A minibinder against a NADAR domain-containing protein

The surface this binder covers is a helical stretch and its neighbouring loops on a NADAR domain-containing protein from Thermodesulfobacteriota. Lysine and arginine side chains lie there among small polar groups and an exposed methionine. All structures and outcomes described here are computed predictions, not experimental measurements.

Target sequence: MMSSFKEQYDCIMNNRLDVNSLKKEVEYNKNDCAFFFTKDDPNWLLSNMAGKMPVFYSRSKQWNSSEQLYQATKYPPGTLCVPESAHHNNSVEPDVRKRIEAATNARGAKMTQKCAVSAGLVRKDWDDPDWEIRIYSMLWVLELKLRYNPSTFGKVLRETGTKDIVEISKKDAFWGCHVYGGKLEGQNVLGKLLMMVRDRAPEIKSGEFSHPTGFLLTEGGGAE

Starting binder, 84 residues: MSDELYKKFDEVFNLIEEKIEKNNGKLTDETIDEIVKFVAEGLSPKLFKQFAKEMKDELEELADEYPNSNLDELIKKLEEKAKE

Modelled complex:
């Protein structure tokens, strides 16, 4: 079942991610990079926490930030969101995804998802080390961020030129890098995905680069 | 966690960011007191204590994004209020 989802996703994308290559530890000279860390950094808009960058993945649904959409991919609608056996107090509550969608602040949405993780509501394939759903989900979200924010996010992304892009993070060397003197060290998966999106920007802006429309994020995780 | 806490988280982060931006990247003591009062409105003492506990890690991350913002004092004041 999981291999079928992975194969379908790869086929639809017509682009298999080499997740092991993306996850390799890397080192950068800070002075040679386009990095972002604080809201005062010139490249701050590359952060998923940057506000006023709505994304859309269906014609009628706006997400106020890429962070909200990314976090929502952990809880697709259908059999993975709120199993009927988990209902409490005889009420039909909005599921975790709807609460994330309703948030007007990306960090507020992040708090909602932290509680859902503690309650065991994350899709079971999220932590599969062979598939790395989080990487595919992040790539998808970043492509939508570019498509719908070309004059803001897209401008900053283009202005990085050919430099390596790096998220500086004190806690997370998977998505970003730690600072060691004049060096940045970590896996920098977010930076690598941003560089991939930068390289594919003409295709994404023109709409020629299409995204999968179902199995991963919008239709409940089942095969389409 | 209850719906009132989820809604409060969203409102509080909007308030914090608005106040930081208005004050050139820094919370004043008066603004910190306003934020603590806003959080306390509509929360029982038990829910306030849970709120302060859950907020700490995210406020520390927010402080990384806003250097010199005085968010450590906000964290301290929330913890002090939670003990009342």
């Amino acid at each position: 079942m999981m291999s079928s989802f992975k194969e379908q996703y790869d086929c639809i994308m017509n682009n298999r991610l080499d997740v092991n290559s993306l996850k390799k530890e890397v080192e950068y000279n800070k002075n040679d990079c386009a990095f972002f860390f604080t809201k005062d950094d010139p490249n701050w808009l590359l952060s998923n926490m940057a506000g006023k960058m709505p994304v859309f993945y269906s014609r009628s649904k706006q997400w106020n930030s890429s962070e909200q959409l990314y976090q929502a991919t952990k809880y697709p609608p259908g059999t993975l969101c709120v199993p009927e056996s988990a209902h409490h107090n005889n009420s039909v509550e909005p599921d975790v995804r709807k609460r994330i969608e309703a948030a007007t602040n990306a960090r507020g949405a992040k708090m909602t998802q932290k509680c859902a993780v503690s309650a065991g509501l994350v899709r079971k394939d999220w932590d599969d080390p062979d598939w790395e759903i989080r990487i595919y989900s992040m790539l998808w979200v970043l492509e939508l961020k570019l498509r719908y924010n070309p004059s803001t996010f897209g401008k900053v992304l283009r202005e990085t030129g050919t430099k390596d892009i790096v998220e500086i993070s004190k806690k997370d060397a998977f998505w970003g890098c730690h600072v060691y003197g004049g060096k940045l060290e970590g896996q920098n998966v977010l930076g690598k995905l941003l560089m991939m999106v930068r390289d594919r920007a003409p295709e994404i802006k023109s709409g020629e680069f299409s995204h999968p429309t179902g199995f991963l994020l919008t239709e409940g995780g089942g095969a389409e | 966690m209850s719906d009132e806490l989820y809604k409060k988280f969203d409102e509080v982060f909007n308030l914090i960011e608005e106040k930081i931006e208005k004050n050139n990247g820094k919370l004043t003591d008066e603004t910190i007191d306003e934020i603590v009062k806003f959080v306390a409105e509509g929360l029982s003492p038990k829910l306030f204590k849970q709120f302060a506990k859950e907020m700490k890690d995210e406020l520390e991350e927010l402080a990384d994004e806003y250097p010199n913002s005085n968010l450590d004092e906000l964290i301290k004041k929330l913890e002090e209020k939670a003990k009342e």

In the binder's first helix, Asp10, Asn14 and Glu17 hydrogen bond around target Thr104 and Asn105, while Phe9 and Phe13 rest against target Met111. In its third helix, Glu58, Glu61, Asp64 and Glu65 form salt bridges among target Arg107, Lys110, Lys114 and Lys170. Each variant alters the binder and is compared with the current lead, initially this starting design.

The predicted effect of Asp3→Glu + Leu15→Val + Pro67→Asn on binding is neutral. The longer Glu3 turns a glancing contact with target Arg99 into a salt bridge, and Asn67 trades proline's contact with target Thr38 for a hydrogen bond to target Asp40. Position 15 stays clear of the interface. The new bonds may offer little over the water they displace, and the lead is unchanged.

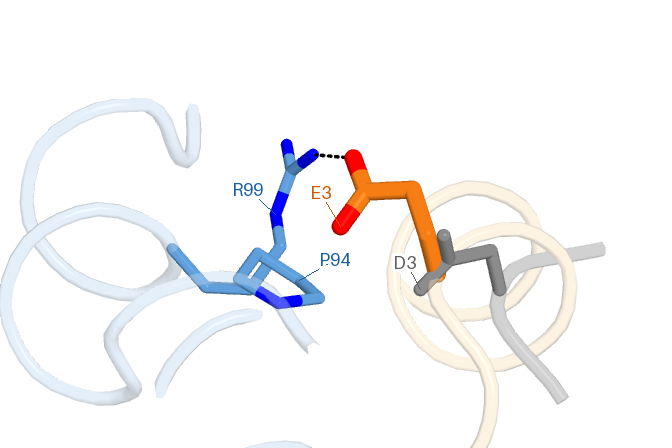
Asp3→Glu near target Pro94 and Arg99, with the old side chain gray, the new one orange and target residues blue. Dashes in these pictures mark polar contacts in a single prediction; a bond that most other predictions lack is treated as absent in the text.

The short version for Phe13→Leu + Asp64→Glu + Glu65→Lys: likely no change in predicted binding. The binder settles differently. Leu13 keeps its contact with target Arg107 but loses Asn105 and Met111. Glu64 no longer forms a salt bridge with target Lys170. Lys65 gives up the bridge to target Arg107 but hydrogen bonds to the backbone of target Phe37, perhaps offsetting some losses. The lead stands.

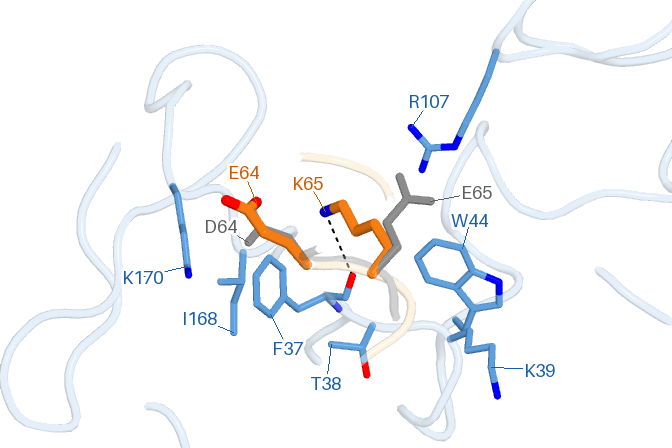
Glu65→Lys and Asp64→Glu with target Phe37, Lys39, Trp44, Arg107 and Lys170.

With Glu17→Asp + Glu65→Gln in place, the target is predicted to be engaged far better than by the current lead. The shorter Asp17 keeps the hydrogen bond to target Asn105 but drops the salt bridge to target Lys39. Gln65 holds on to the target's Lys39 backbone and Trp44, and meets Arg107 with a hydrogen bond instead of a salt bridge. A neutral amide may be easier to shelter beside tryptophan, though neither substitution is isolated. The backbone of binder Met1 also gains a hydrogen bond to target Arg99. This variant becomes the lead, in which binder Asp3 also pairs with that arginine.

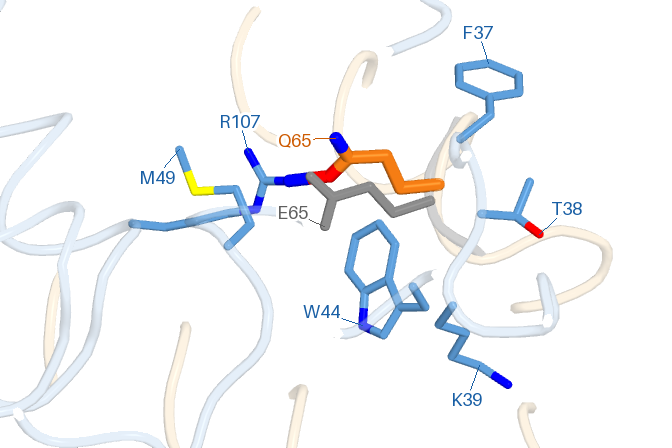
Glu65→Gln among target Lys39, Trp44, Met49 and Arg107.

The modelled effect of Asp3→Asn + Glu58→Arg on binding is strongly negative. In the lead, binder Glu58 forms salt bridges with target Arg107, Lys110 and Lys114. Arg58 loses all three and touches only target Met111, plausibly because it brings positive charge into a positive cluster. Asn3 also gives up the bridge to target Arg99 and lies against target Val92.

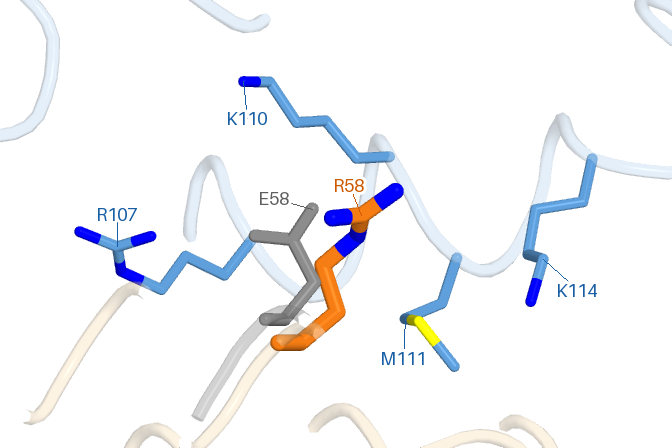
Glu58→Arg beside target Arg107, Lys110, Met111 and Lys114.

The short version for Asp17→Leu + Glu61→Val: binding is predicted to be worse. Leu17 cannot replace the hydrogen bond to target Asn105, nor Val61 the salt bridges to target Arg107 and Lys110. Neither finds a lasting contact, suggesting that these polar sites offer little to hydrocarbon side chains.

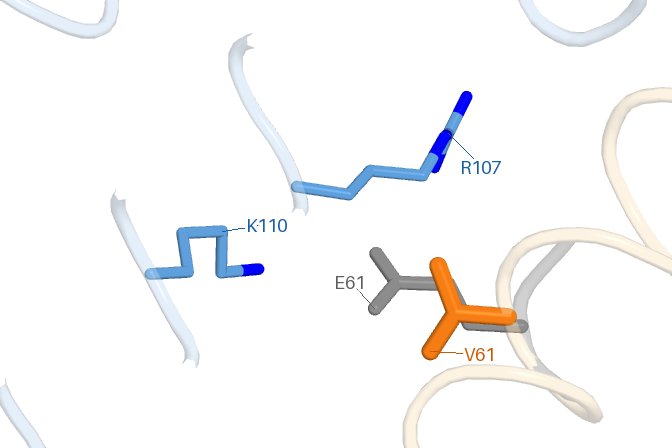
Glu61→Val opposite target Arg107 and Lys110.

With Phe9→Leu + Glu58→Val in place, the target is expected to be engaged less well than by the current lead. Leu9 preserves the contact with target Met111. Val58 touches target Met111 and Lys114 but forfeits all three salt bridges, the more evident loss. Nonpolar contact does not appear to replace charge pairing here.

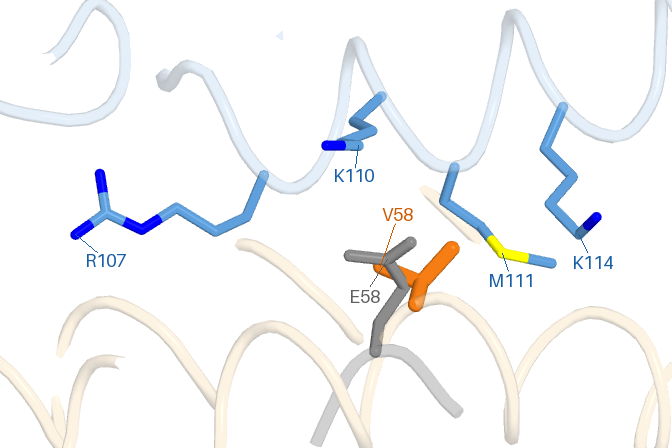
Glu58→Val among target Arg107, Lys110, Met111 and Lys114.

The computed effect of Phe9→Tyr + Asp10→Asn on binding is large and negative. Tyr9 still rests on target Met111. Binder Asp10 had hydrogen bonded to the side chain of target Thr104 and the backbones of Thr104 and Asn105, whereas Asn10 keeps only a contact with target Ala103. Losing that network is a plausible cause, although the added tyrosine hydroxyl may contribute.

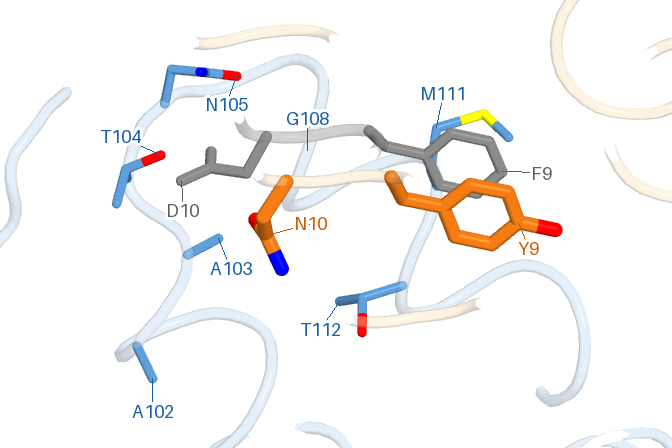
Asp10→Asn and Phe9→Tyr near target Ala103, Thr104, Asn105 and Met111.

The short version for Glu54→Val + Glu58→Lys + Leu62→Tyr: much weaker binding is predicted. Val54 firms up a marginal contact with target Met111, and Tyr62 lies against target Arg107 as leucine did. Lys58 retains only target Met111 and loses every salt bridge, echoing the arginine at this position and again suggesting a charge mismatch.

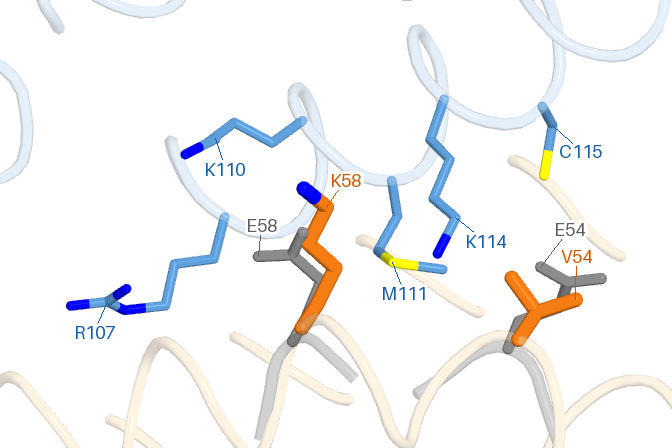
Glu58→Lys and Glu54→Val near target Arg107, Lys110, Met111 and Lys114.

With Asp3→Val + Asn14→Asp + Asp17→Ser in place, modelled engagement of the target is worse than with the current lead. Val3 exchanges the bridge to target Arg99 for contacts with target Asn89 and Val92. Asp14 preserves hydrogen bonds to target Thr104 and Asn105, but Ser17, perhaps too short, loses its hold on the latter. Binder Asp10 also loses its bond to that asparagine's backbone. The lead remains the Asp17 and Gln65 design.

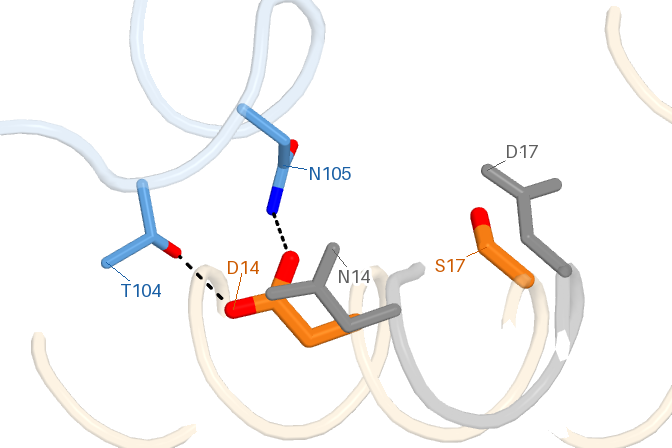
Asn14→Asp and Asp17→Ser beside target Thr104 and Asn105.

The predicted effect of Met55→Glu + Asp64→Ile on binding is sharply negative. Position 55 only brushes target Met111 with either side chain. Ile64 abandons the salt bridge to target Lys170 for contact with target Phe37, and the binder's N-terminus rearranges. The earlier Glu64 variant lost the same bridge without a net penalty, so that loss alone may not explain the decline.

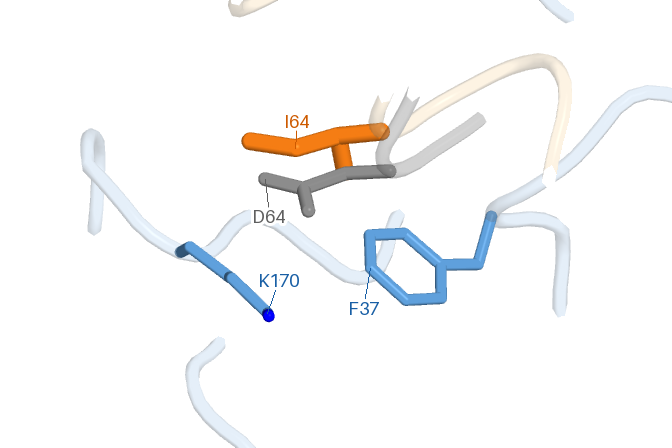
Asp64→Ile near target Phe37 and Lys170.

The short version for Asp10→Asn + Leu62→His + Asp64→Pro: likely much worse binding in the model. This time Asn10 keeps its hydrogen bonds to target Thr104 and Asn105, so an amide can serve there, although it fits less closely. His62 adds a hydrogen bond to target Arg107. Pro64 touches target Lys170 without a salt bridge and, lacking a backbone NH, may disturb the binder's third helix.

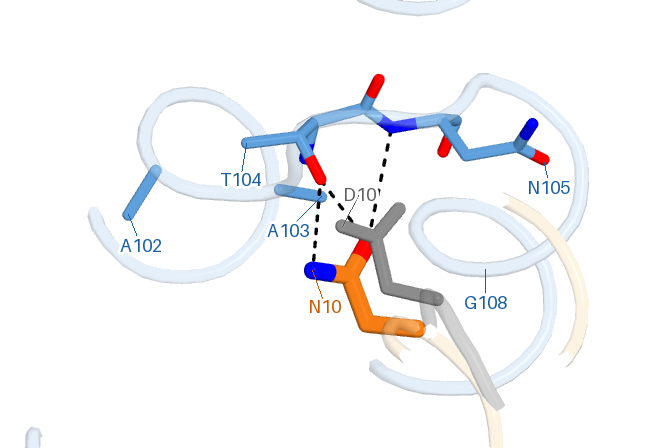
Asp10→Asn beside target Ala103, Thr104, Asn105 and Gly108.

With Tyr6→Lys + Glu58→Asp in place, the target is predicted to be engaged far worse than by the current lead. No reliable placement of the binder emerges, so the new contacts cannot be read. The substitutions remove a ring that lay against target Arg99, Thr112 and Cys115 and shorten the acid facing the positive cluster. Either could be responsible.

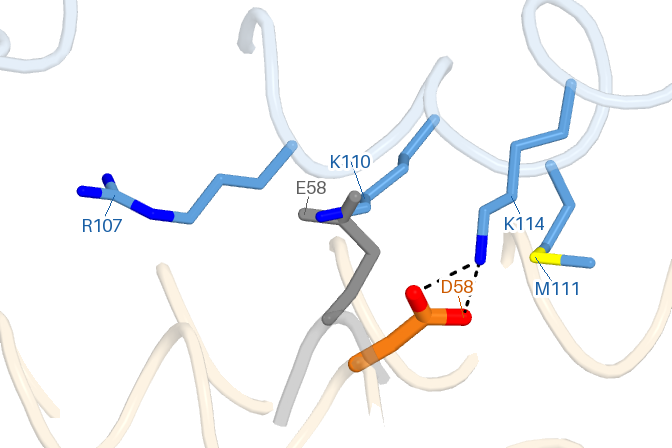
Glu58→Asp with target Arg107, Lys110, Met111 and Lys114.

The expected effect of Asp3→Lys + Glu58→Asp + Glu84→Arg on binding is strongly negative. Asp58 keeps salt bridges to target Lys110 and Lys114 but loses target Arg107 and Met111, suggesting that length matters alongside charge. Lys3 also surrenders the bridge to target Arg99 and touches target Val92 instead. Binder position 84 has no persistent contact before or after.

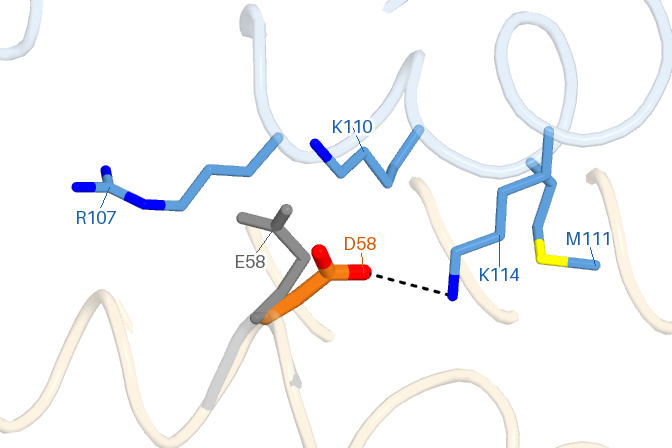
Glu58→Asp facing target Arg107, Lys110, Met111 and Lys114.

The short version for Phe13→Tyr + Tyr66→Phe: a large predicted loss of binding. Phe66 still lies against target Lys39. Tyr13 keeps target Arg107 but loses Asn105 and Met111, while binder Asp10 loses a bond to the target backbone. Leu13 shed the same contacts in a neutral variant, so their loss is an incomplete explanation. The added hydroxyl may be hard to accommodate.

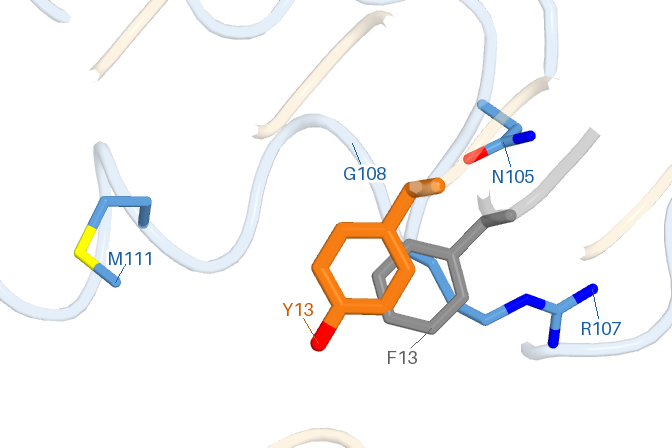
Phe13→Tyr among target Asn105, Arg107, Gly108 and Met111.

With Phe9→Asp + Asp57→Glu + Leu62→Tyr in place, the target is predicted to be engaged better than by the current lead. Asp9 keeps contact with target Met111 and adds a hydrogen bond to target Thr112. The longer Glu57 converts a faint contact with target Lys114 into a salt bridge, and Tyr62 stays against target Arg107. The binder repositions, releasing its Met1 and Asp3 bonds to target Arg99, while its Leu47, Gln50 and Phe51 meet target Ser85, Glu84 and Met111 respectively. The gain may lie in the new bonds, the new seating or both. All three substitutions pass into the lead.

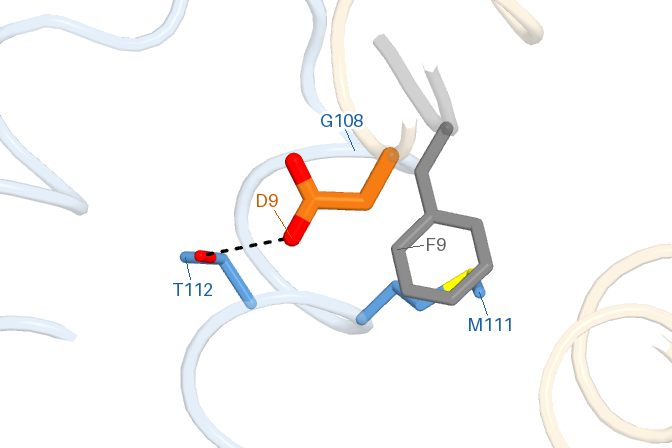
Phe9→Asp beside target Gly108, Met111 and Thr112.

The modelled effect of Leu5→Ile + Lys19→Leu on binding is positive. Ile5 meets target Glu93, where leucine had no lasting contact, and binder Tyr6 gains a backbone-to-backbone hydrogen bond with target Ser91. The branched isoleucine may help position this segment. Position 19 stays away from the target, so contacts cannot explain any contribution it makes. Both substitutions are kept.

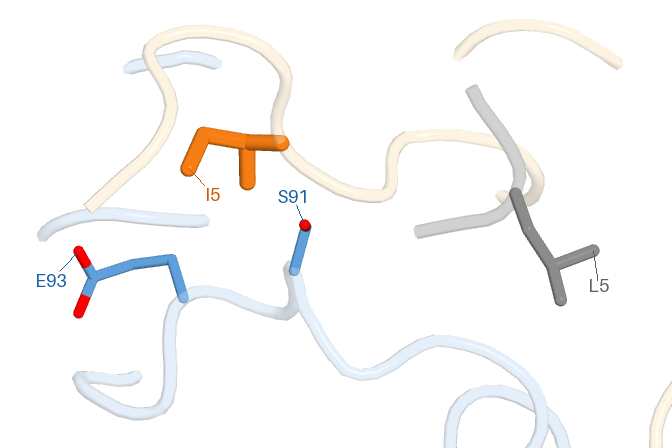
Leu5→Ile near target Ser91 and Glu93, with the old binder superimposed on the new pose.

This last lead is the best design overall, with a confidently modelled interface and far better predicted binding than the start. It carries Leu5→Ile + Phe9→Asp + Glu17→Asp + Lys19→Leu + Asp57→Glu + Leu62→Tyr + Glu65→Gln.

Final binder: MSDEIYKKDDEVFNLIDELIEKNNGKLTDETIDEIVKFVAEGLSPKLFKQFAKEMKEELEEYADQYPNSNLDELIKKLEEKAKE

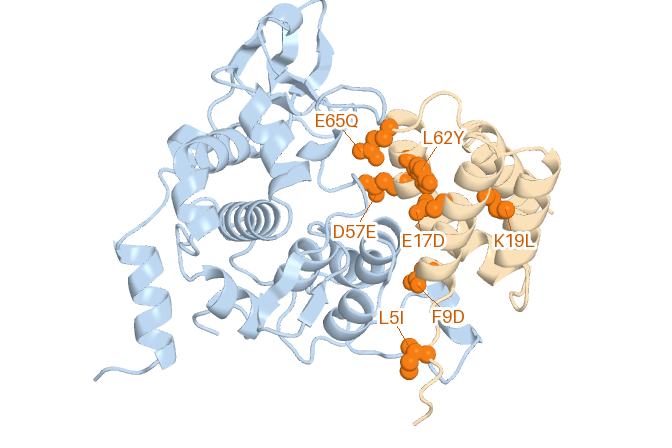
The final complex, with the target pale blue, the binder pale orange and side chains that differ from the start as orange spheres.

Because substitutions came in groups, the preferences at single positions remain inferences. On the binder's first helix, the predictions favor short polar side chains: Asp9 toward target Thr112, and Asp10, Asn14 and Asp17 around target Thr104 and Asn105. They also favor retaining binder Phe13, which joins Phe51 and Met55 around target Met111. Ahead of that helix, binder Ile5 and Tyr6 lie along the target loop containing Ser91 and Glu93.

On the third helix, the predictions favor glutamates at 57, 58 and 61 facing target Lys110 and Lys114, Asp64 facing target Lys170, and a neutral Gln65 between target Trp44 and Arg107. Position 58 gives the most consistent signal, since every variant that replaces its glutamate fares worse. The modelled outcomes argue against positive, shorter or nonpolar side chains there, and more tentatively against Asn10, Tyr13, leucine or serine at 17, Val61, and isoleucine or proline at 64.